# Fitting a minibinder to a Synechococcus helix-turn-helix protein

How can a binder cover a greasy surface that is edged with charge? This site on a helix-turn-helix protein from Synechococcus sp. consists mainly of two helices, where leucine, isoleucine and methionine lie beside glutamate and lysine. The structures and binding outcomes described here were all predicted by computer, not measured.

Target sequence, possibly one domain of the protein: MRPVLLEGGYFMNENARERLICLLQKEQRTRNMSQRELAKEFGISYTAIQNWYNRTHFPSVLSLEKIAKATGQSHSDLMEYLEGAAQFNEDTIIRQLSRLPKASLAKVMEKGLEYLTVA

Starting minibinder: QSPLEKLFENFFDYFMERLKKIPNVSDKEREKFEKIFKDKDFAKAVLKIFALLMNGKFDEAKEAAKKFAKENPELHRFLKKLLEFLKKISSQ

Folding the sequences together gives this model.
Amino acid sequence: MRPVLLEGGYFMNENARERLICLLQKEQRTRNMSQRELAKEFGISYTAIQNWYNRTHFPSVLSLEKIAKATGQSHSDLMEYLEGAAQFNEDTIIRQLSRLPKASLAKVMEKGLEYLTVA
Amino acid sequence: QSPLEKLFENFFDYFMERLKKIPNVSDKEREKFEKIFKDKDFAKAVLKIFALLMNGKFDEAKEAAKKFAKENPELHRFLKKLLEFLKKISSQ
Repeated sequence: MRPVLLEGGYFMNENARERLICLLQKEQRTRNMSQRELAKEFGISYTAIQNWYNRTHFPSVLSLEKIAKATGQSHSDLMEYLEGAAQFNEDTIIRQLSRLPKASLAKVMEKGLEYLTVA
Repeated sequence: QSPLEKLFENFFDYFMERLKKIPNVSDKEREKFEKIFKDKDFAKAVLKIFALLMNGKFDEAKEAAKKFAKENPELHRFLKKLLEFLKKISSQ
């Protein structure tokens, strides 16, 4: 993977962009929003989101700051997630699971049990 | 009661309520489901698997599952049946 300079001299690679796209798609599903609606909610341009989804551009630092704020994380936490260094501790996971609709939690439990049954 | 225990207790209530709509579930199976959802080793194993998977540590998740199976052979043998019913409930 080849890193690309962000505005301000920070590097992002294609894997980090894929993780950003996955995050934004999850936010769209969770909030029941189109790309245009998500852009408006996050305070970023619709064109910027389209360019990331089309893999033609990398996000600016300002856009990443807005995404971090909108998703309730620090800029540092978002960058750790995008680079694959994010750490999910047990308390955070319990809180996230507790907020899921029970039908969604059932699907997550199904995936976890698949690991435990194959062993 | 810990937050992990509360999470699994709340999910157990949901699971059993949904299970009422599935025919031919014996009282013995219902007791085993209750026992497993209240089992602290099961709850910890599931939480550990989620933590490893969400951090991208797939090989470590496989090793944790193997350890669970060795340490909890009775629970492990029953998990296949639990998974079958969970798939039915999650597809409703």

Binder helix 1 lay against target residues from Ile94 to Met109, helix 3 spanned both target helices, and helices 4 and 5 gathered around the far end of the second. Each step made substitutions in the current lead, initially the starting minibinder, and was compared with that lead. Only improvements were kept.

## The flanks and the middle helix

Step 1 combined Tyr14His and Leu83Met, and the modelled interaction became much weaker. Binder Tyr14 had rested on target Lys102, and binder Leu83 on target Glu110, Glu114 and Thr117. The variant could not be placed reliably, so neither the smaller, more polar ring nor the more flexible methionine could be singled out.

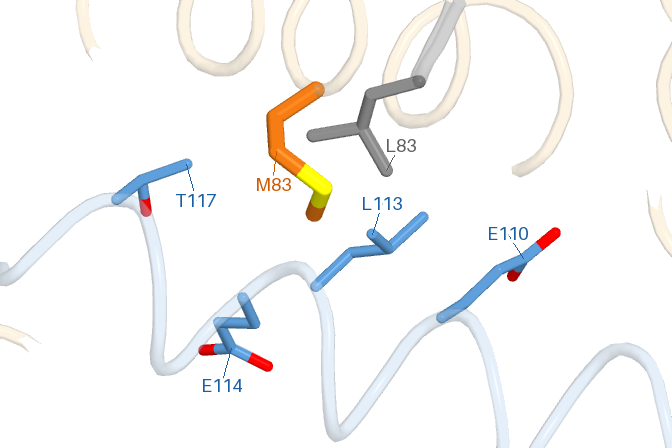
Leu83Met beside target Glu110, Leu113, Glu114 and Thr117, with the old side chain gray, the new one orange and target residues blue. Throughout, dashed lines are the polar contacts of just the one model drawn; the text follows the consensus of the predictions, so the two can differ.

In step 2, Phe11Asp with Asn55Phe was computed to be highly unfavorable. Binder Phe11 had covered target Leu105, Ala106 and Met109, while binder Asn55 hydrogen-bonded to the backbone of target Phe88. No dependable binding geometry emerged. Either change could have hurt, since aspartate brings charge to a nonpolar patch and a phenylalanine side chain cannot make that bond.

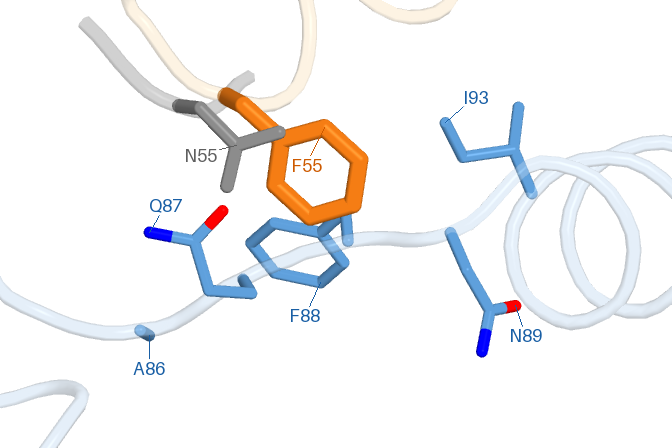
Asn55Phe overlaid on the earlier pose, near target Gln87, Phe88, Asn89 and Ile93.

Leu53Trp, alone in step 3, underperformed in silico. The leucine had touched target Tyr115, but with tryptophan the binder's placement became uncertain. The large, rigid indole may have been hard to accommodate there.

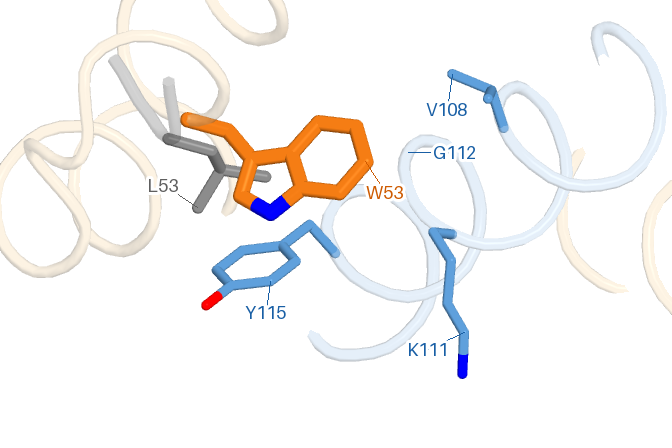
Leu53Trp overlaid on the earlier pose, with target Val108, Lys111, Gly112 and Tyr115.

Step 4 paired Ala51Thr with Leu53Ile and strengthened the modelled interaction, so both entered the current lead. Binder Ala51 had only grazed target Phe88 and Ile93, whereas threonine reached target Asn89, Glu90 and Ile93. Its methyl and hydroxyl groups plausibly suited this mixed surface. Binder Ile53 kept the contact with target Tyr115, and binder Phe42 gained one with target Leu116. The benefit could not be divided between the two substitutions.

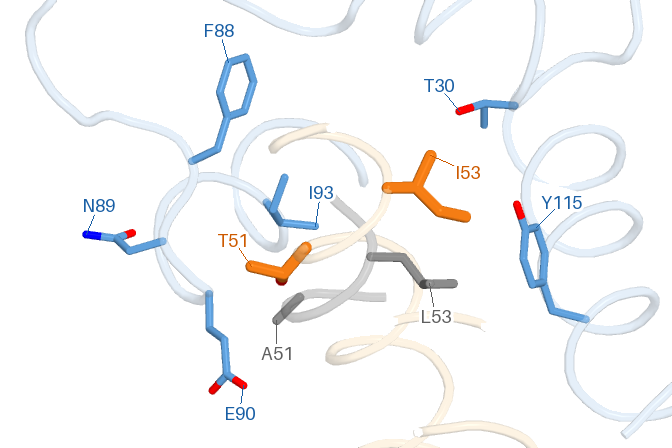
Ala51Thr and Leu53Ile, with target Phe88, Asn89, Glu90, Ile93 and Tyr115.

## Around target Met109 and Leu113

With Leu86Asn in step 5, predicted binding weakened sharply. The leucine had lain against target Met109 and Glu110, and the variant had no trustworthy pose. Asparagine is similar in size, which suggested that nonpolar character mattered: an amide is costly to bury without hydrogen-bond partners.

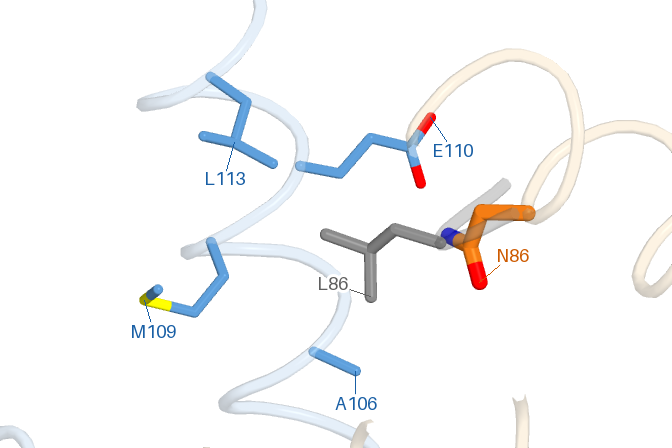
Leu86Asn overlaid on the earlier pose, facing target Ala106, Met109, Glu110 and Leu113.

Step 6, Phe11Tyr plus Leu47Ile, was computed to be unfavorable. The tyrosine still covered target Leu105, Ala106 and Met109. Binder Ile47 held target Glu90 and Ile94 but let go of Ile93, and binder Leu86 lost target Met109 and Glu110. The added hydroxyl may have disturbed neighboring packing, although the pairing left the cause open.

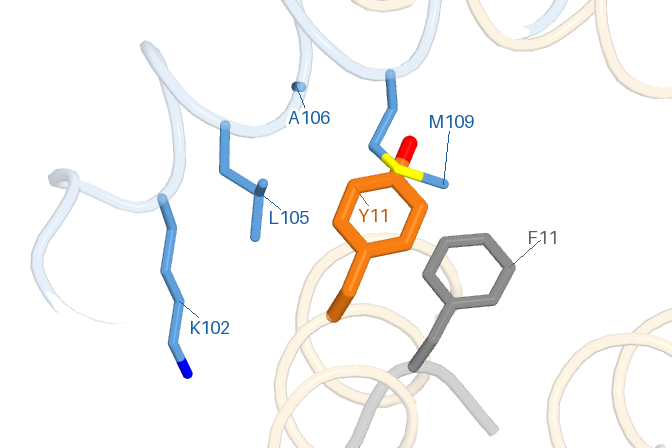
Phe11Tyr beside target Lys102, Leu105, Ala106 and Met109.

Leu83Glu underperformed badly in silico in step 7. In the current lead, this leucine touched target Glu110, Leu113, Glu114 and Thr117. The variant's placement was unreliable, but the chemistry offered a likely reason: a negative charge had arrived beside two glutamates, replacing a well-fitted hydrophobic group.

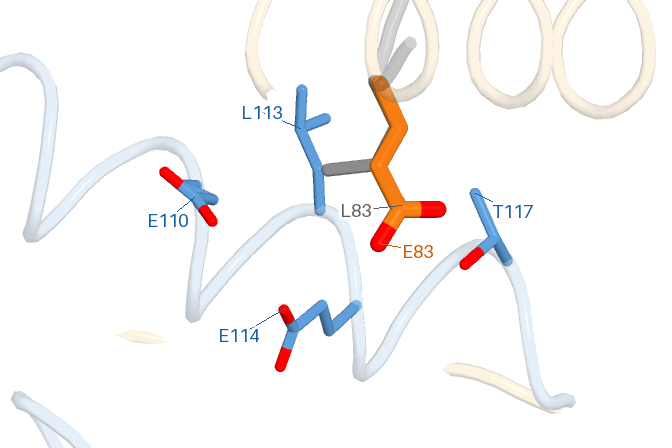
Leu83Glu overlaid on the earlier pose, among target Glu110, Leu113, Glu114 and Thr117.

Step 8 introduced Val46Leu and Ile49Val, which together outperformed the current lead in silico and were carried forward. Binder position 46 moved from target Met109 to Gly112 and Leu116. The shorter binder Val49 kept target Tyr115 while giving up Leu116, and binder Leu79 picked up target Leu113. Glycine leaves a hollow on a helix, and lengthening one side chain while trimming its neighbor may have filled that space better.

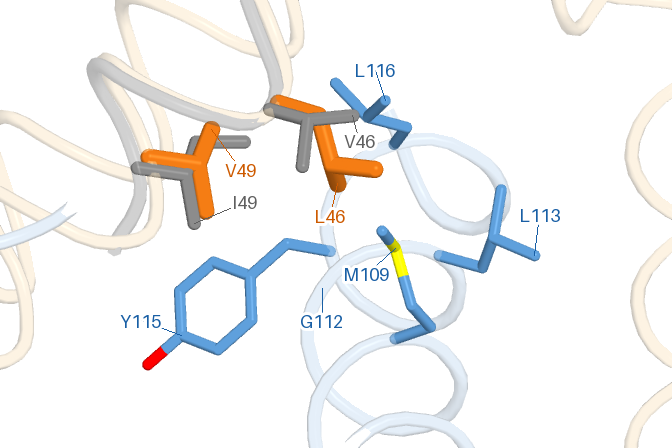
Val46Leu and Ile49Val against target Met109, Gly112, Leu113, Tyr115 and Leu116.

## Helix 1 and the binder's aromatic rings

Phe11Tyr and Phe58Leu, in step 9, made the modelled interaction much weaker. The tyrosine retained the phenylalanine's partners, yet binder Leu86 lost target Ala106, Met109 and Glu110, echoing step 6. Binder Phe58 had touched target Arg29, whereas leucine only brushed target Tyr115. Both the added hydroxyl and the missing ring were possible causes.

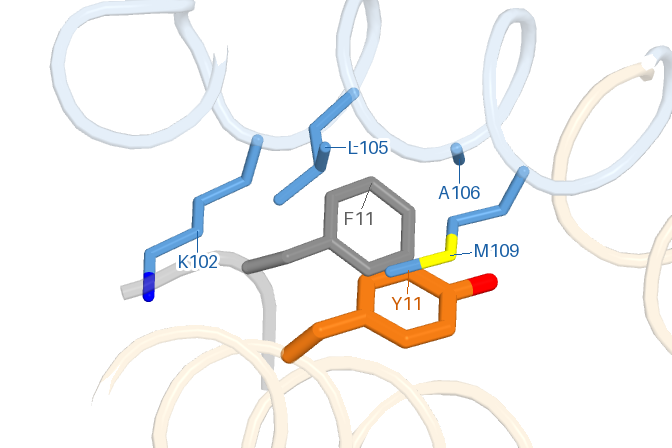
Phe11Tyr with target Lys102, Leu105, Ala106 and Met109.

For step 10, Pro3Tyr with Phe42Leu, the computed effect was strongly unfavorable. Binder Tyr3 settled against target Ile94, which proline had hardly reached. However, binder Leu42 made only marginal contact with target Leu113 and Leu116, both previously covered by phenylalanine, and binder Thr51 lost target Glu90 and Ile93. A new contact at the edge apparently could not offset losses nearer the center.

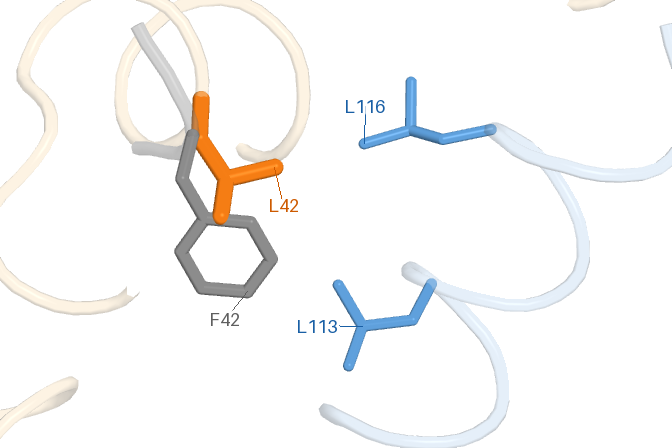
Phe42Leu next to target Leu113 and Leu116.

Step 11 brought Leu4Lys and Lys48Pro, and predicted binding weakened. Binder Lys4 still touched target Ile94, while binder position 48 lost its slight contact with target Glu90. The binder shifted, pulling its Phe8 off target Met109 and its Phe11 off target Leu105 and Ala106. Proline tends to distort a helix, and lysine is a poorer partner for isoleucine, so either might have been responsible.

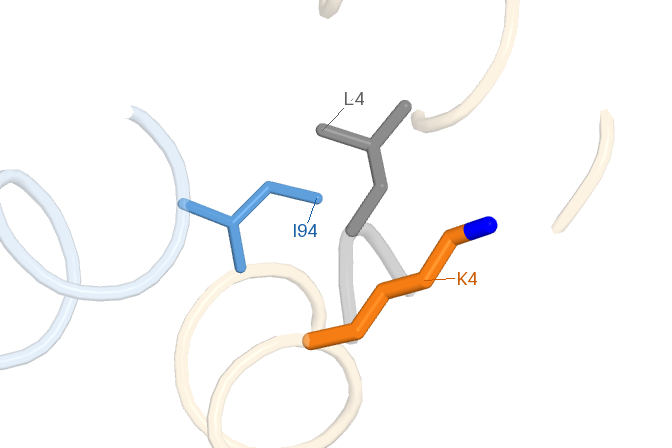
Leu4Lys beside target Ile94.

Tyr14Phe left the modelled interaction essentially unchanged in step 12 and was not kept. Both rings lay against target Lys102, suggesting that the hydroxyl contributed little.

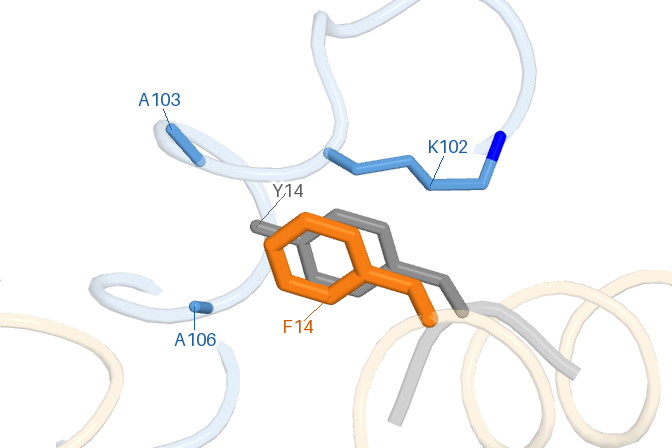
Tyr14Phe near target Lys102, Ala103 and Ala106.

In step 13, Phe11His and Phe58Val underperformed by a wide margin in silico. The histidine kept target Leu105 and Ala106 but exchanged Met109 for Lys102. Binder Val58 lost the contact with target Arg29 and scarcely reached target Tyr115, while binder Thr51 came away from target Glu90 and Ile93. A polar ring may have covered the methionine poorly, but the change at position 58 could also have been costly.

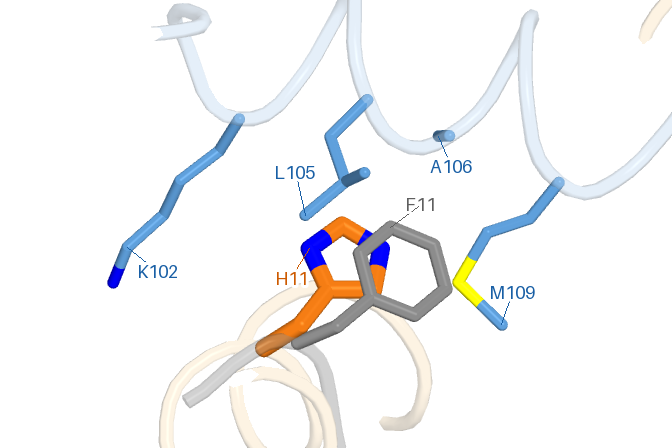
Phe11His among target Lys102, Leu105, Ala106 and Met109.

## The target-facing side of helix 3

Step 14, Leu47Val, was computed to be about neutral, and the current lead kept its leucine. Valine held target Glu90 and Ile94 without reaching Ile93. That contact therefore seemed dispensable, which hinted that Phe11Tyr had been the costlier substitution in step 6.

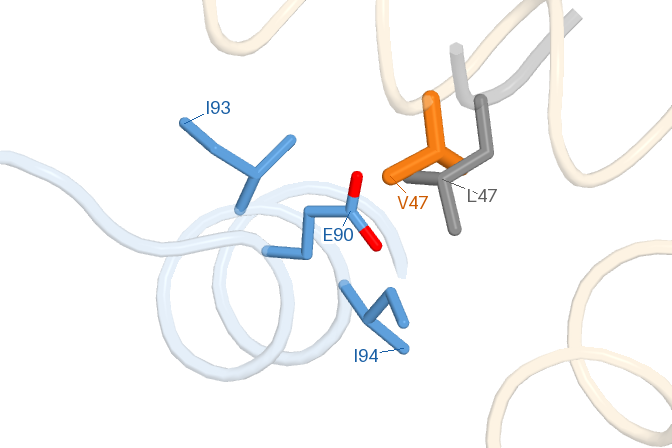
Leu47Val facing target Glu90, Ile93 and Ile94.

Ile53Phe weakened the modelled interaction in step 15. The ring kept target Tyr115 and added target Tyr10, but binder Val49 lost its own contact with that Tyr115. Together with the tryptophan result, this suggested that a compact aliphatic side chain fitted position 53 better than an aromatic one.

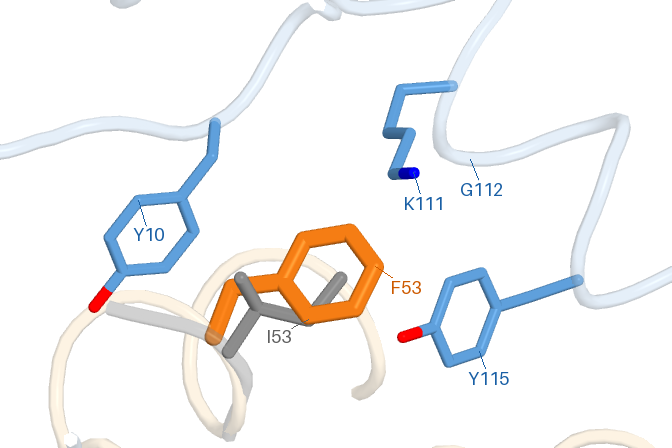
Ile53Phe with target Tyr10, Lys111, Gly112 and Tyr115, the old binder overlaid on the new pose.

In step 16, Phe50Leu was computed to be favorable and joined the current lead. The phenylalanine had touched target Leu97, Val108, Met109 and Gly112, whereas leucine kept only Val108 and Gly112. Its neighbors gained, however: binder Leu46 reached target Met109, binder Val49 regained target Leu116, and binder Ala65 met target Tyr115. Although binder Met54 lost target Phe88, the smaller side chain probably let the surrounding helices seat better.

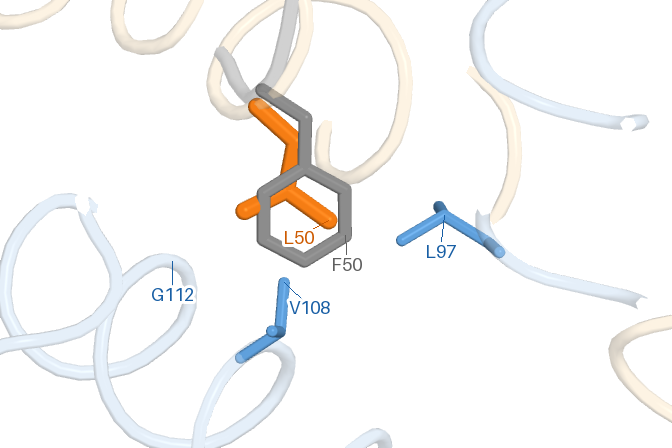
Phe50Leu with target Leu97, Val108 and Gly112, the old binder overlaid on the new pose.

## Helix 4 and the neighboring helices

Step 17 joined Phe11Tyr to Ala65Gly, and the pair underperformed in silico. The tyrosine kept target Ala106 and Met109 but lost Leu105. Glycine was nearly out of reach of target Tyr115 and Leu116, where alanine's methyl group had fitted, and binder Leu50 lost target Gly112. Glycine can also loosen a helix, so both substitutions were plausible liabilities.

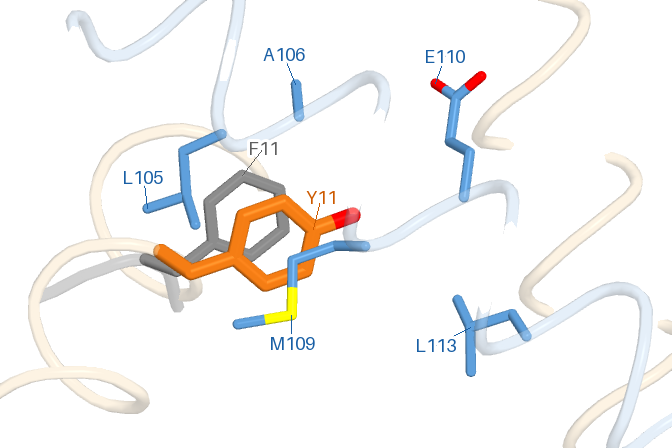
Phe11Tyr with target Leu105, Ala106, Met109, Glu110 and Leu113, the old binder overlaid on the new pose.

Ala65Met with Leu83Phe, in step 18, was computed to be very unfavorable. Both larger side chains kept their predecessors' partners: target Tyr115 and Leu116 for position 65, and target Glu110, Leu113, Glu114 and Thr117 for position 83. Yet binder Phe42 and Leu46 lost target Leu116, and binder Val49 lost target Tyr115. Added bulk at one or both positions may have propped the interface open.

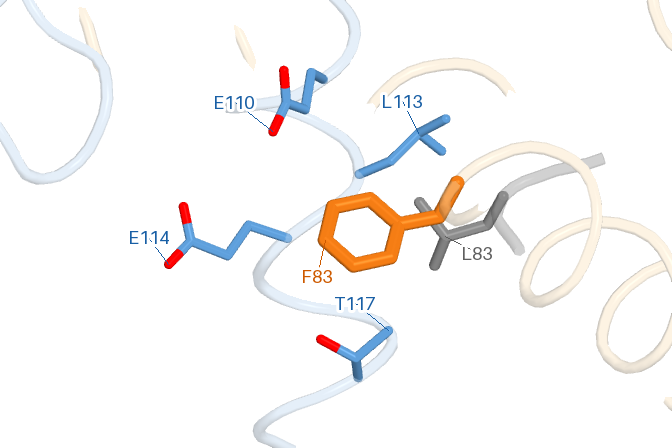
Leu83Phe against target Glu110, Leu113, Glu114 and Thr117.

## What this target wants from a binder

The best design was the lead from step 16, carrying Val46Leu, Ile49Val, Phe50Leu, Ala51Thr and Leu53Ile, all in helix 3. Its modelled interaction was far stronger than the starting design's, and its interface was predicted with confidence.

Final sequence: QSPLEKLFENFFDYFMERLKKIPNVSDKEREKFEKIFKDKDFAKALLKVLTLIMNGKFDEAKEAAKKFAKENPELHRFLKKLLEFLKKISSQ

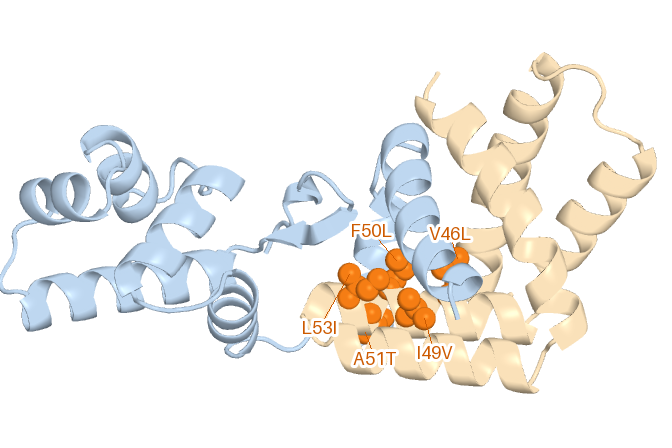
The final complex, with the target pale blue, the binder pale orange and side chains that differ from the start shown as orange spheres.

The predictions favored a closely fitted aliphatic center. Binder Leu46, Val49, Leu50 and Ile53 together covered target Val108, Met109, Gly112, Tyr115 and Leu116. Toward the more polar edge, binder Thr51 met target Glu90 and Ile93, and binder Asn55 kept its hydrogen bond to the backbone of target Phe88. Of the retained substitutions, only Phe50Leu was tested alone.

Around that center, the predictions favored keeping binder Phe11 over target Leu105, Ala106 and Met109, binder Phe42 against target Leu113 and Leu116, and binder Leu83 and Leu86 near target Glu110. Binder Phe58 and the small Ala65 also appeared worth retaining. The evidence for positions 11, 42, 58 and 65 came entirely from paired substitutions, so it was less certain. There was some freedom at binder position 14, which tolerated phenylalanine, and at position 47, which tolerated valine.

The clearest things to avoid were aromatic bulk at binder positions 50 and 53, negative charge at 83 and a polar amide at 86. In these models, a side chain that reached more of the target helped less than one that left its neighbors room to pack.